Q: A methionine sits among aliphatic side chains and charged neighbours on the tRNA-binding domain of the phenylalanine--tRNA ligase beta subunit from Xanthomonas axonopodis pv. citri.

That domain is the target: GESLGQVVVARIVEAVRHPEADRLQVCSVDAGQGELMQIVCGAPNARAGLVAPLALVGAKIGELTITAAKLRGVASNGMLCSAKELGLDSDASGLFELPDDAPVGQALA

The starting minibinder has 66 residues: QSALKRILRAFARFLGSPQQEFMEEVVKKQLKKEGLAKNLPEVQKLFDSHKEGKITAKEFRKIVDQ

Folding the sequences together gives this model.
């Protein structure tokens, strides 16, 4: 189905250092969309196996709408979220960690 | 310039977050789409001032509200 414009449960399958930026990682992310998605992320806890919220292109975070963008020449097709970015907490030190068994691809709402 | 203020206010929640750089790019794309490309240099200066530690998140919000 179509889940554009949503925040969904996602799993980081692989996270590798960004070739042009030491504090960024290029993540391959399973968000239940049929194919892995490339997401560039600066969070220190981004790692293979982590389950975290992913704002898909079209998702509204406050009054901003998520679009695809390039960070230092590498495309990011969404945004992995902290609790602060979801409005759940003031903590933005890292990605909001969901249980390992959270249902990948389902809307977080 | 009310669209500029709304966009930058919405951005301010990302100050200091690991997603800030990504959201700066999202904001710049949205400003272009809204016909505010002329404001990109001043917006970039504001982003850089915070990133360089010259202004706090609170000062960022205050400047946006002016």
């Amino acid at each position: 189905g179509e889940s554009l414009g949503q925040v969904v449960v996602a799993r980081i399958v692989e996270a590798v250092r960004h070739p042009e930026a030491d504090r960024l990682q290029v993540c391959s992310v399973d968000a239940g969309q049929g194919e892995l998605m490339q997401i560039v992320c600066g969070a220190p806890n981004a790692r293979a196996g982590l389950v975290a919220p992913l704002a898909l292109v079209g998702a509204k975070i406050g009054e901003l709408t998520i679009t695809a963008a390039k960070l230092r020449g590498v495309a990011s097709n969404g945004m992995l979220c902290s609790a602060k970015e979801l409005g759940l907490d003031s903590d933005a030190s890292g990605l909001f960690e969901l249980p390992d068994d959270a249902p990948v691809g389902q809307a977080l709402a | 310039q009310s669209a500029l203020k709304r966009i930058l206010r919405a951005f301010a929640r990302f100050l200091g977050s690991p997603q800030q750089e990504f959201m700066e790019e999202v904001v710049k794309k949205q400003l272009k789409k809204e016909g505010l490309a002329k404001n990109l240099p001043e917006v970039q200066k504001l982003f850089d001032s915070h990133k360089e530690g010259k202004i706090t998140a609170k000062e960022f919000r205050k400047i946006v509200d002016q």

How do they meet?

A: All structures and binding effects here are computed predictions, not laboratory measurements. That methionine, target M79, touches binder F14, Q19, F22 and M23. Around it, binder S17 hydrogen-bonds to target E85, and binder E21 forms a salt bridge with target R72.

Q: I'm thinking about E25Y+K29F for the binder. Worth it?

A: Probably not; binding is predicted to fall sharply. On binder helix 2, E25 grazes target A69 and K70, while binder K29 hydrogen-bonds to the target's A68 backbone. Phenylalanine cannot make that bond, which may contribute, but the mutant has no reliable placement to inspect.

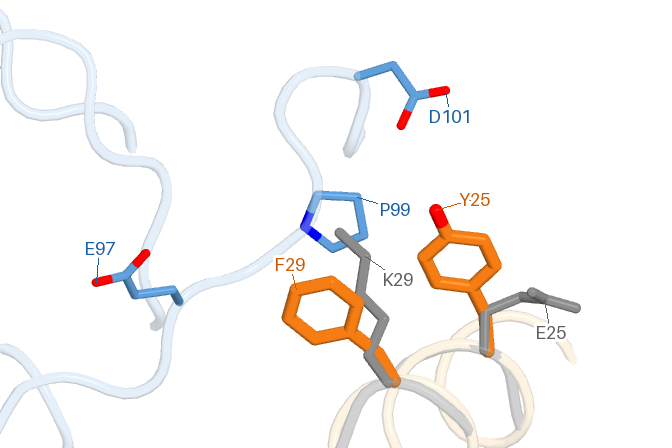
E25Y+K29F near target E97, P99 and D101, with the old binder overlaid on the new pose, old side chains gray, new ones orange and target residues blue. Here and below, any dashes link polar atoms that lie close in one sampled model; the discussion ignores those that don't recur across predictions.

Q: Does P18R+F22T tend to improve or spoil binding?

A: It is predicted to spoil it badly, leaving no convincing pose. The binder's loop residue P18 rests against target G42 and A43, and its F22 nestles among target I66, A69, L71, S76, G78 and M79. Threonine is probably too small and polar for that patch, though the bulky arginine could also be responsible.

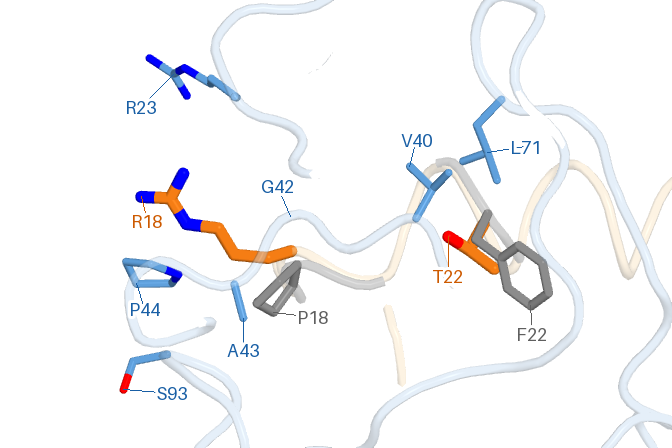
P18R+F22T with target G42, A43, L71 and their neighbours.

Q: Does A10S+Q19S+P41E leave the target bound more firmly than the starting design does?

A: Yes, more firmly in the prediction, so this mutant becomes the current lead. On binder helix 1, S10 keeps alanine's contacts with target E63 and L64, adds G62 and hydrogen-bonds to the E63 backbone. Binder S19 retains glutamine's contact with target M79 and its bond to the L80 backbone, while adding hydrogen bonds to E85. Binder position 41 makes no lasting contact either way. Binder R13 also gains a bond to the target's E85 backbone. Small hydroxyl groups seem to suit these spots, but no swap is tested alone.

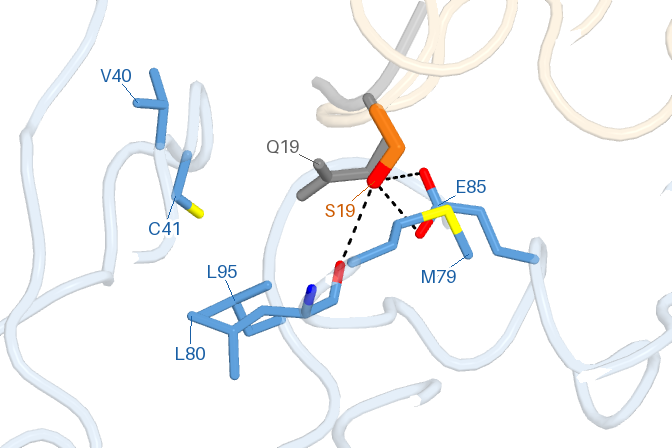
Q19S with target M79, L80, E85 and nearby residues.

Q: Is V26I+D48N worth making?

A: Probably, yes. A slight gain in binding is predicted, and both swaps carry forward. On binder helix 2, V26 only brushes target T65 and T67, whereas the longer isoleucine settles against T67. Binder position 48 has no steady contact before or after. The extra reach may help, as may binder R61 moving away from the similarly charged target K84.

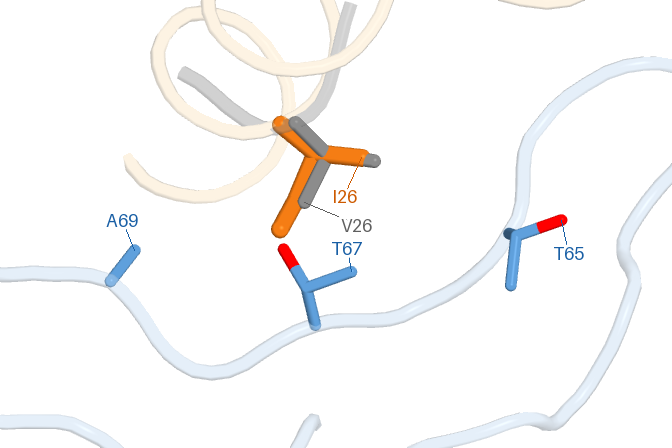
V26I with target T65, T67 and A69.

Q: Would A3L+P18G improve binding or spoil it?

A: It is expected to improve it, and this becomes the current lead. Binder G18 trades proline's packing against target A43 and G94 for a backbone-to-backbone hydrogen bond with G42. Glycine has the flexibility and amide hydrogen that proline lacks, either of which could allow this. Binder L3 also just reaches target E63, where alanine has no steady contact, so the credit cannot be divided.

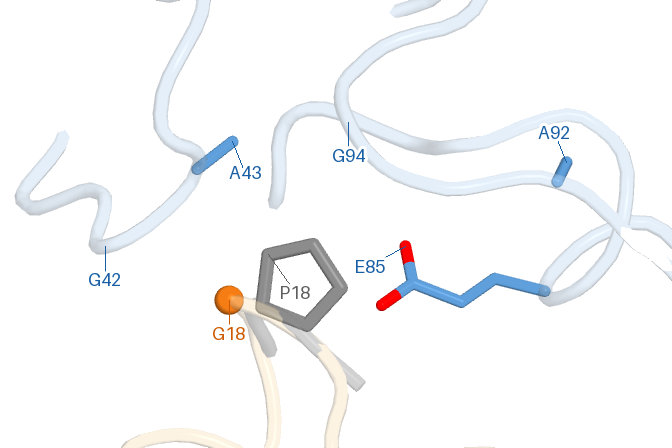
P18G with target G42, A43, E85, A92 and G94.

Q: I'm curious whether F11Y+H50F holds the target more firmly than the current lead does.

A: No, about as firmly by prediction, so neither swap is kept. Either ring at binder position 11 only skims target L64, and position 50, on binder helix 3, has no steady partner. The added hydroxyl apparently finds little to do.

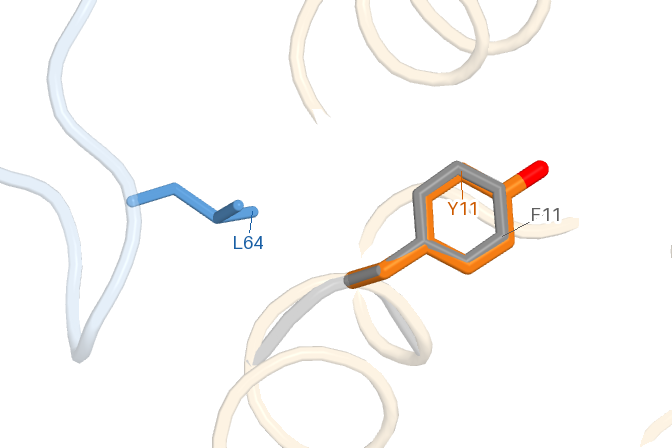
F11Y beside target L64.

Q: What about R6Y+R13K+G18L? Worth it?

A: Probably not; predicted binding drops steeply, with no dependable pose. In the current lead, binder R6 forms a salt bridge with target E63, binder R13 bonds to the target's E85 backbone, and binder G18 bonds to target G42. Tyrosine removes a charge, lysine offers fewer hydrogen-bond donors and leucine restricts the loop. Any of these might matter.

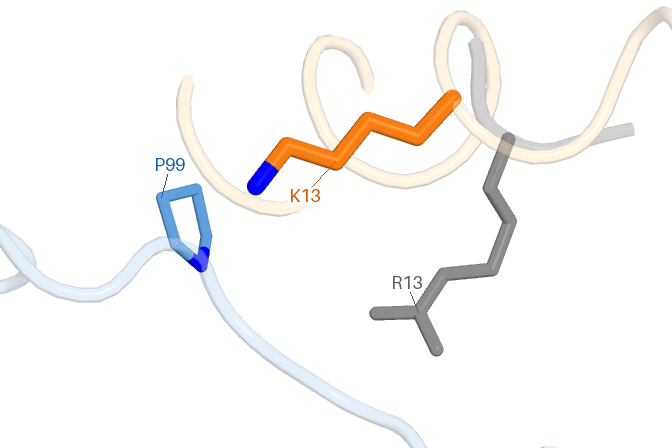
R13K near target P99, with the old binder overlaid on the new pose.

Q: Does F11E+R13H+S19Y tend to help or harm binding?

A: It is predicted to harm it greatly, and the mutant's placement is uncertain. Tyrosine may not fit where binder S19 tucks against target M79, L80 and E85. Histidine may fall short of binder R13's contacts with target I61 and E85, and F11E puts a charge where the ring grazes the target's hydrophobic L64.

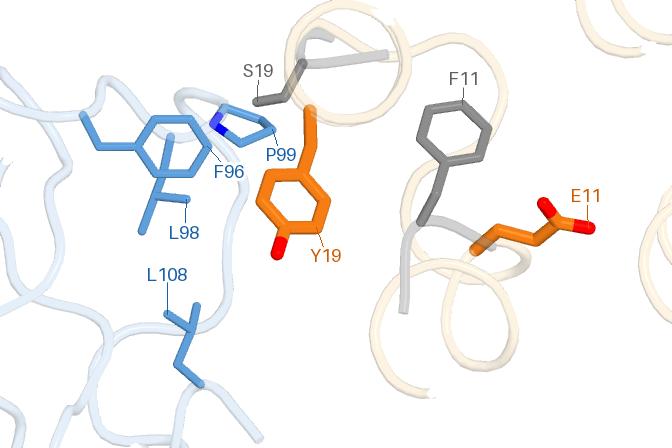
S19Y and F11E near target F96, L98, P99 and L108, with the old binder overlaid on the new pose.

Q: Is the target held more firmly with F11Y+Q44E?

A: No, far less firmly in the prediction, with no trustworthy pose. The contacts don't explain this: binder F11 hardly reaches target L64, and binder Q44 has no stable partner. F11Y is tolerated alongside H50F, which suggests Q44E or the pairing is responsible.

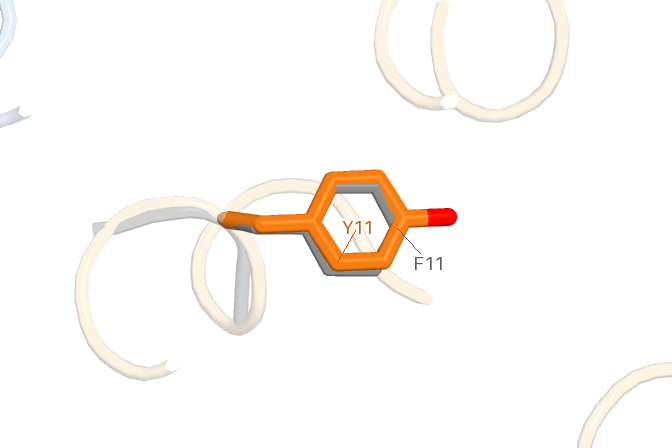
F11Y, with the old binder overlaid on the new pose and no target residue close enough to draw.

Q: I'm considering I7K+R13A. Worth it?

A: Probably not; binding is predicted to fall. Binder I7 lightly touches target E63 and L64, and lysine there gains a bond to the E63 backbone and leans on L64. But binder A13 gives up arginine's packing against target I61 and E85, its bond to the E85 backbone and its salt bridge with E2. Those losses plausibly outweigh the gain.

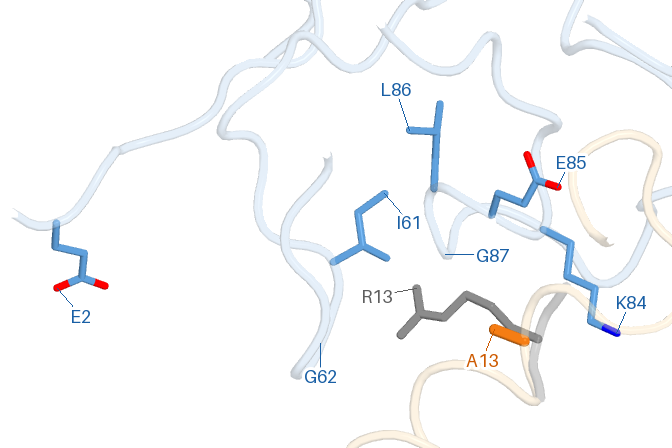
R13A with target E2, I61, K84, E85 and their neighbours.

Q: Does K33E+H50F improve or spoil binding?

A: It is predicted to improve it, making this the current lead. Neither binder position, 33 on helix 2 or 50 on helix 3, touches the target steadily before or after, so contacts offer no explanation. An effect on overall charge or the binder's fold is only a guess.

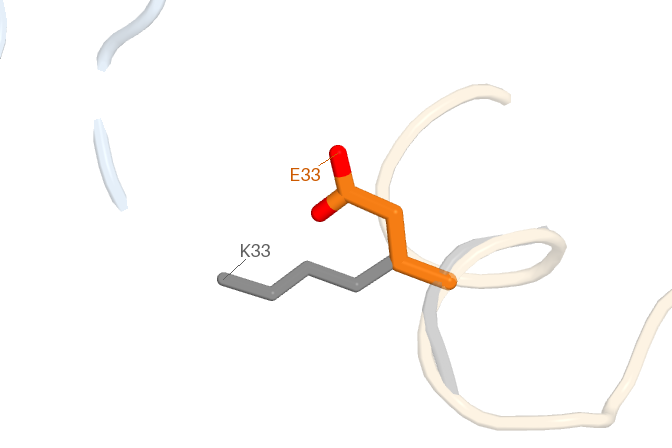
K33E, with no target residue close enough to draw.

Q: Does S17K+K29H grip more firmly than the current lead?

A: No, about as firmly in the model, so the lead stands. Binder K17 exchanges serine's bond to target E85 for one to the A92 backbone, and brings its positive charge near target K84. Binder H29 rests on target T67, which lysine only brushes. Binder G18 and S19 also lose their bonds to the target backbone, so gains and losses may cancel.

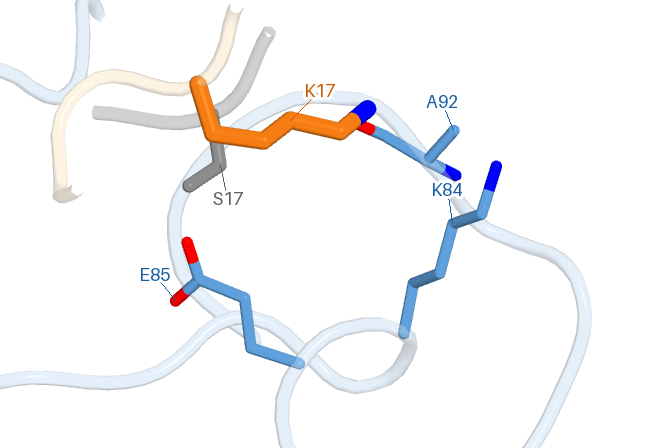
S17K with target K84, E85 and A92.

Q: Would E21D+V27Y be worthwhile?

A: Probably not; a large loss of binding is predicted. Binder E21 lies against target L71 and pairs with R72. The shorter aspartate loses both and touches target L24 instead, suggesting that reach matters as well as charge. Binder Y27 keeps valine's contact with target L64, but its bulk could contribute, and binder R6 loses its salt bridge to target E63.

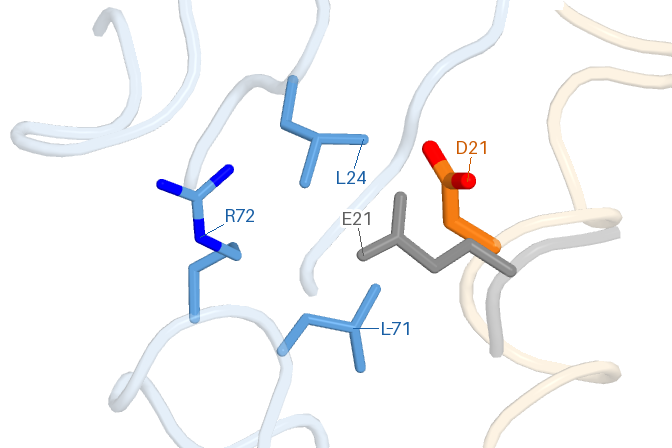
E21D with target L24, L71 and R72.

Q: Does R13K+M23A tend to strengthen or weaken binding?

A: It seems to do neither in the prediction, and the lead is unchanged. Binder K13 still lies against target I61 and E85, losing the E85 backbone bond but gaining a salt bridge with E2. Binder A23 loses methionine's contacts with target L64, I66 and M79. Binder F14 and I26 now touch target L64, perhaps compensating.

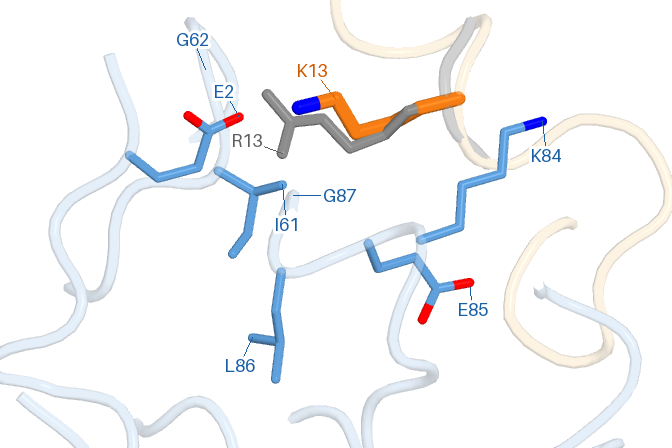
R13K with target E2, I61, E85 and nearby residues.

Q: Which design comes out best overall?

A: The one carrying A3L+A10S+P18G+Q19S+V26I+K33E+P41E+D48N+H50F, which has a confidently modelled interface and is predicted to bind far better than the start.

Its sequence is: QSLLKRILRSFARFLGSGSQEFMEEIVKKQLKEEGLAKNLEEVQKLFNSFKEGKITAKEFRKIVDQ

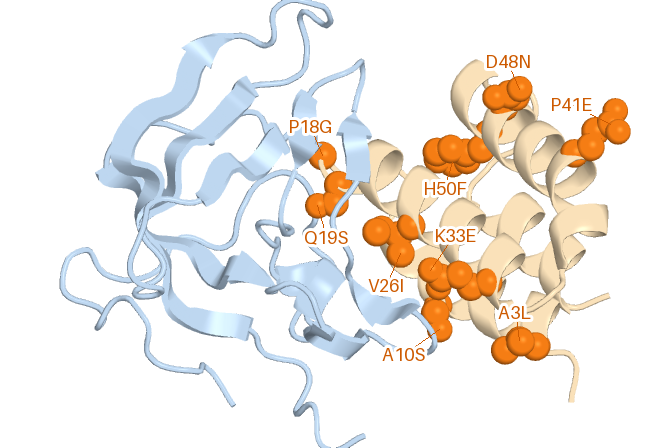
The whole final complex, with the target pale blue, the binder pale orange and side chains that differ from the start as orange spheres.

Q: What does this target want from a binder?

A: The predictions favor a hydrophobic centre, with binder F14 and F22 around target M79 and binder I26 and V27 against target T67 and L64, respectively. Binder M23 joins in but appears replaceable, at least alongside R13K.

Around that centre, they favor small residues that bond to the target backbone: serine at binder positions 10 and 19, and glycine at 18. They also favor long charged side chains: binder R6 for target E63, binder E21 for target R72, and arginine or lysine at binder position 13 against target I61 and E85.

They argue against bulk at binder positions 18 and 19, short side chains at 13, 21 and 22, and aromatics at 25 and 29 together. Each preference is inferred from swaps made in combination.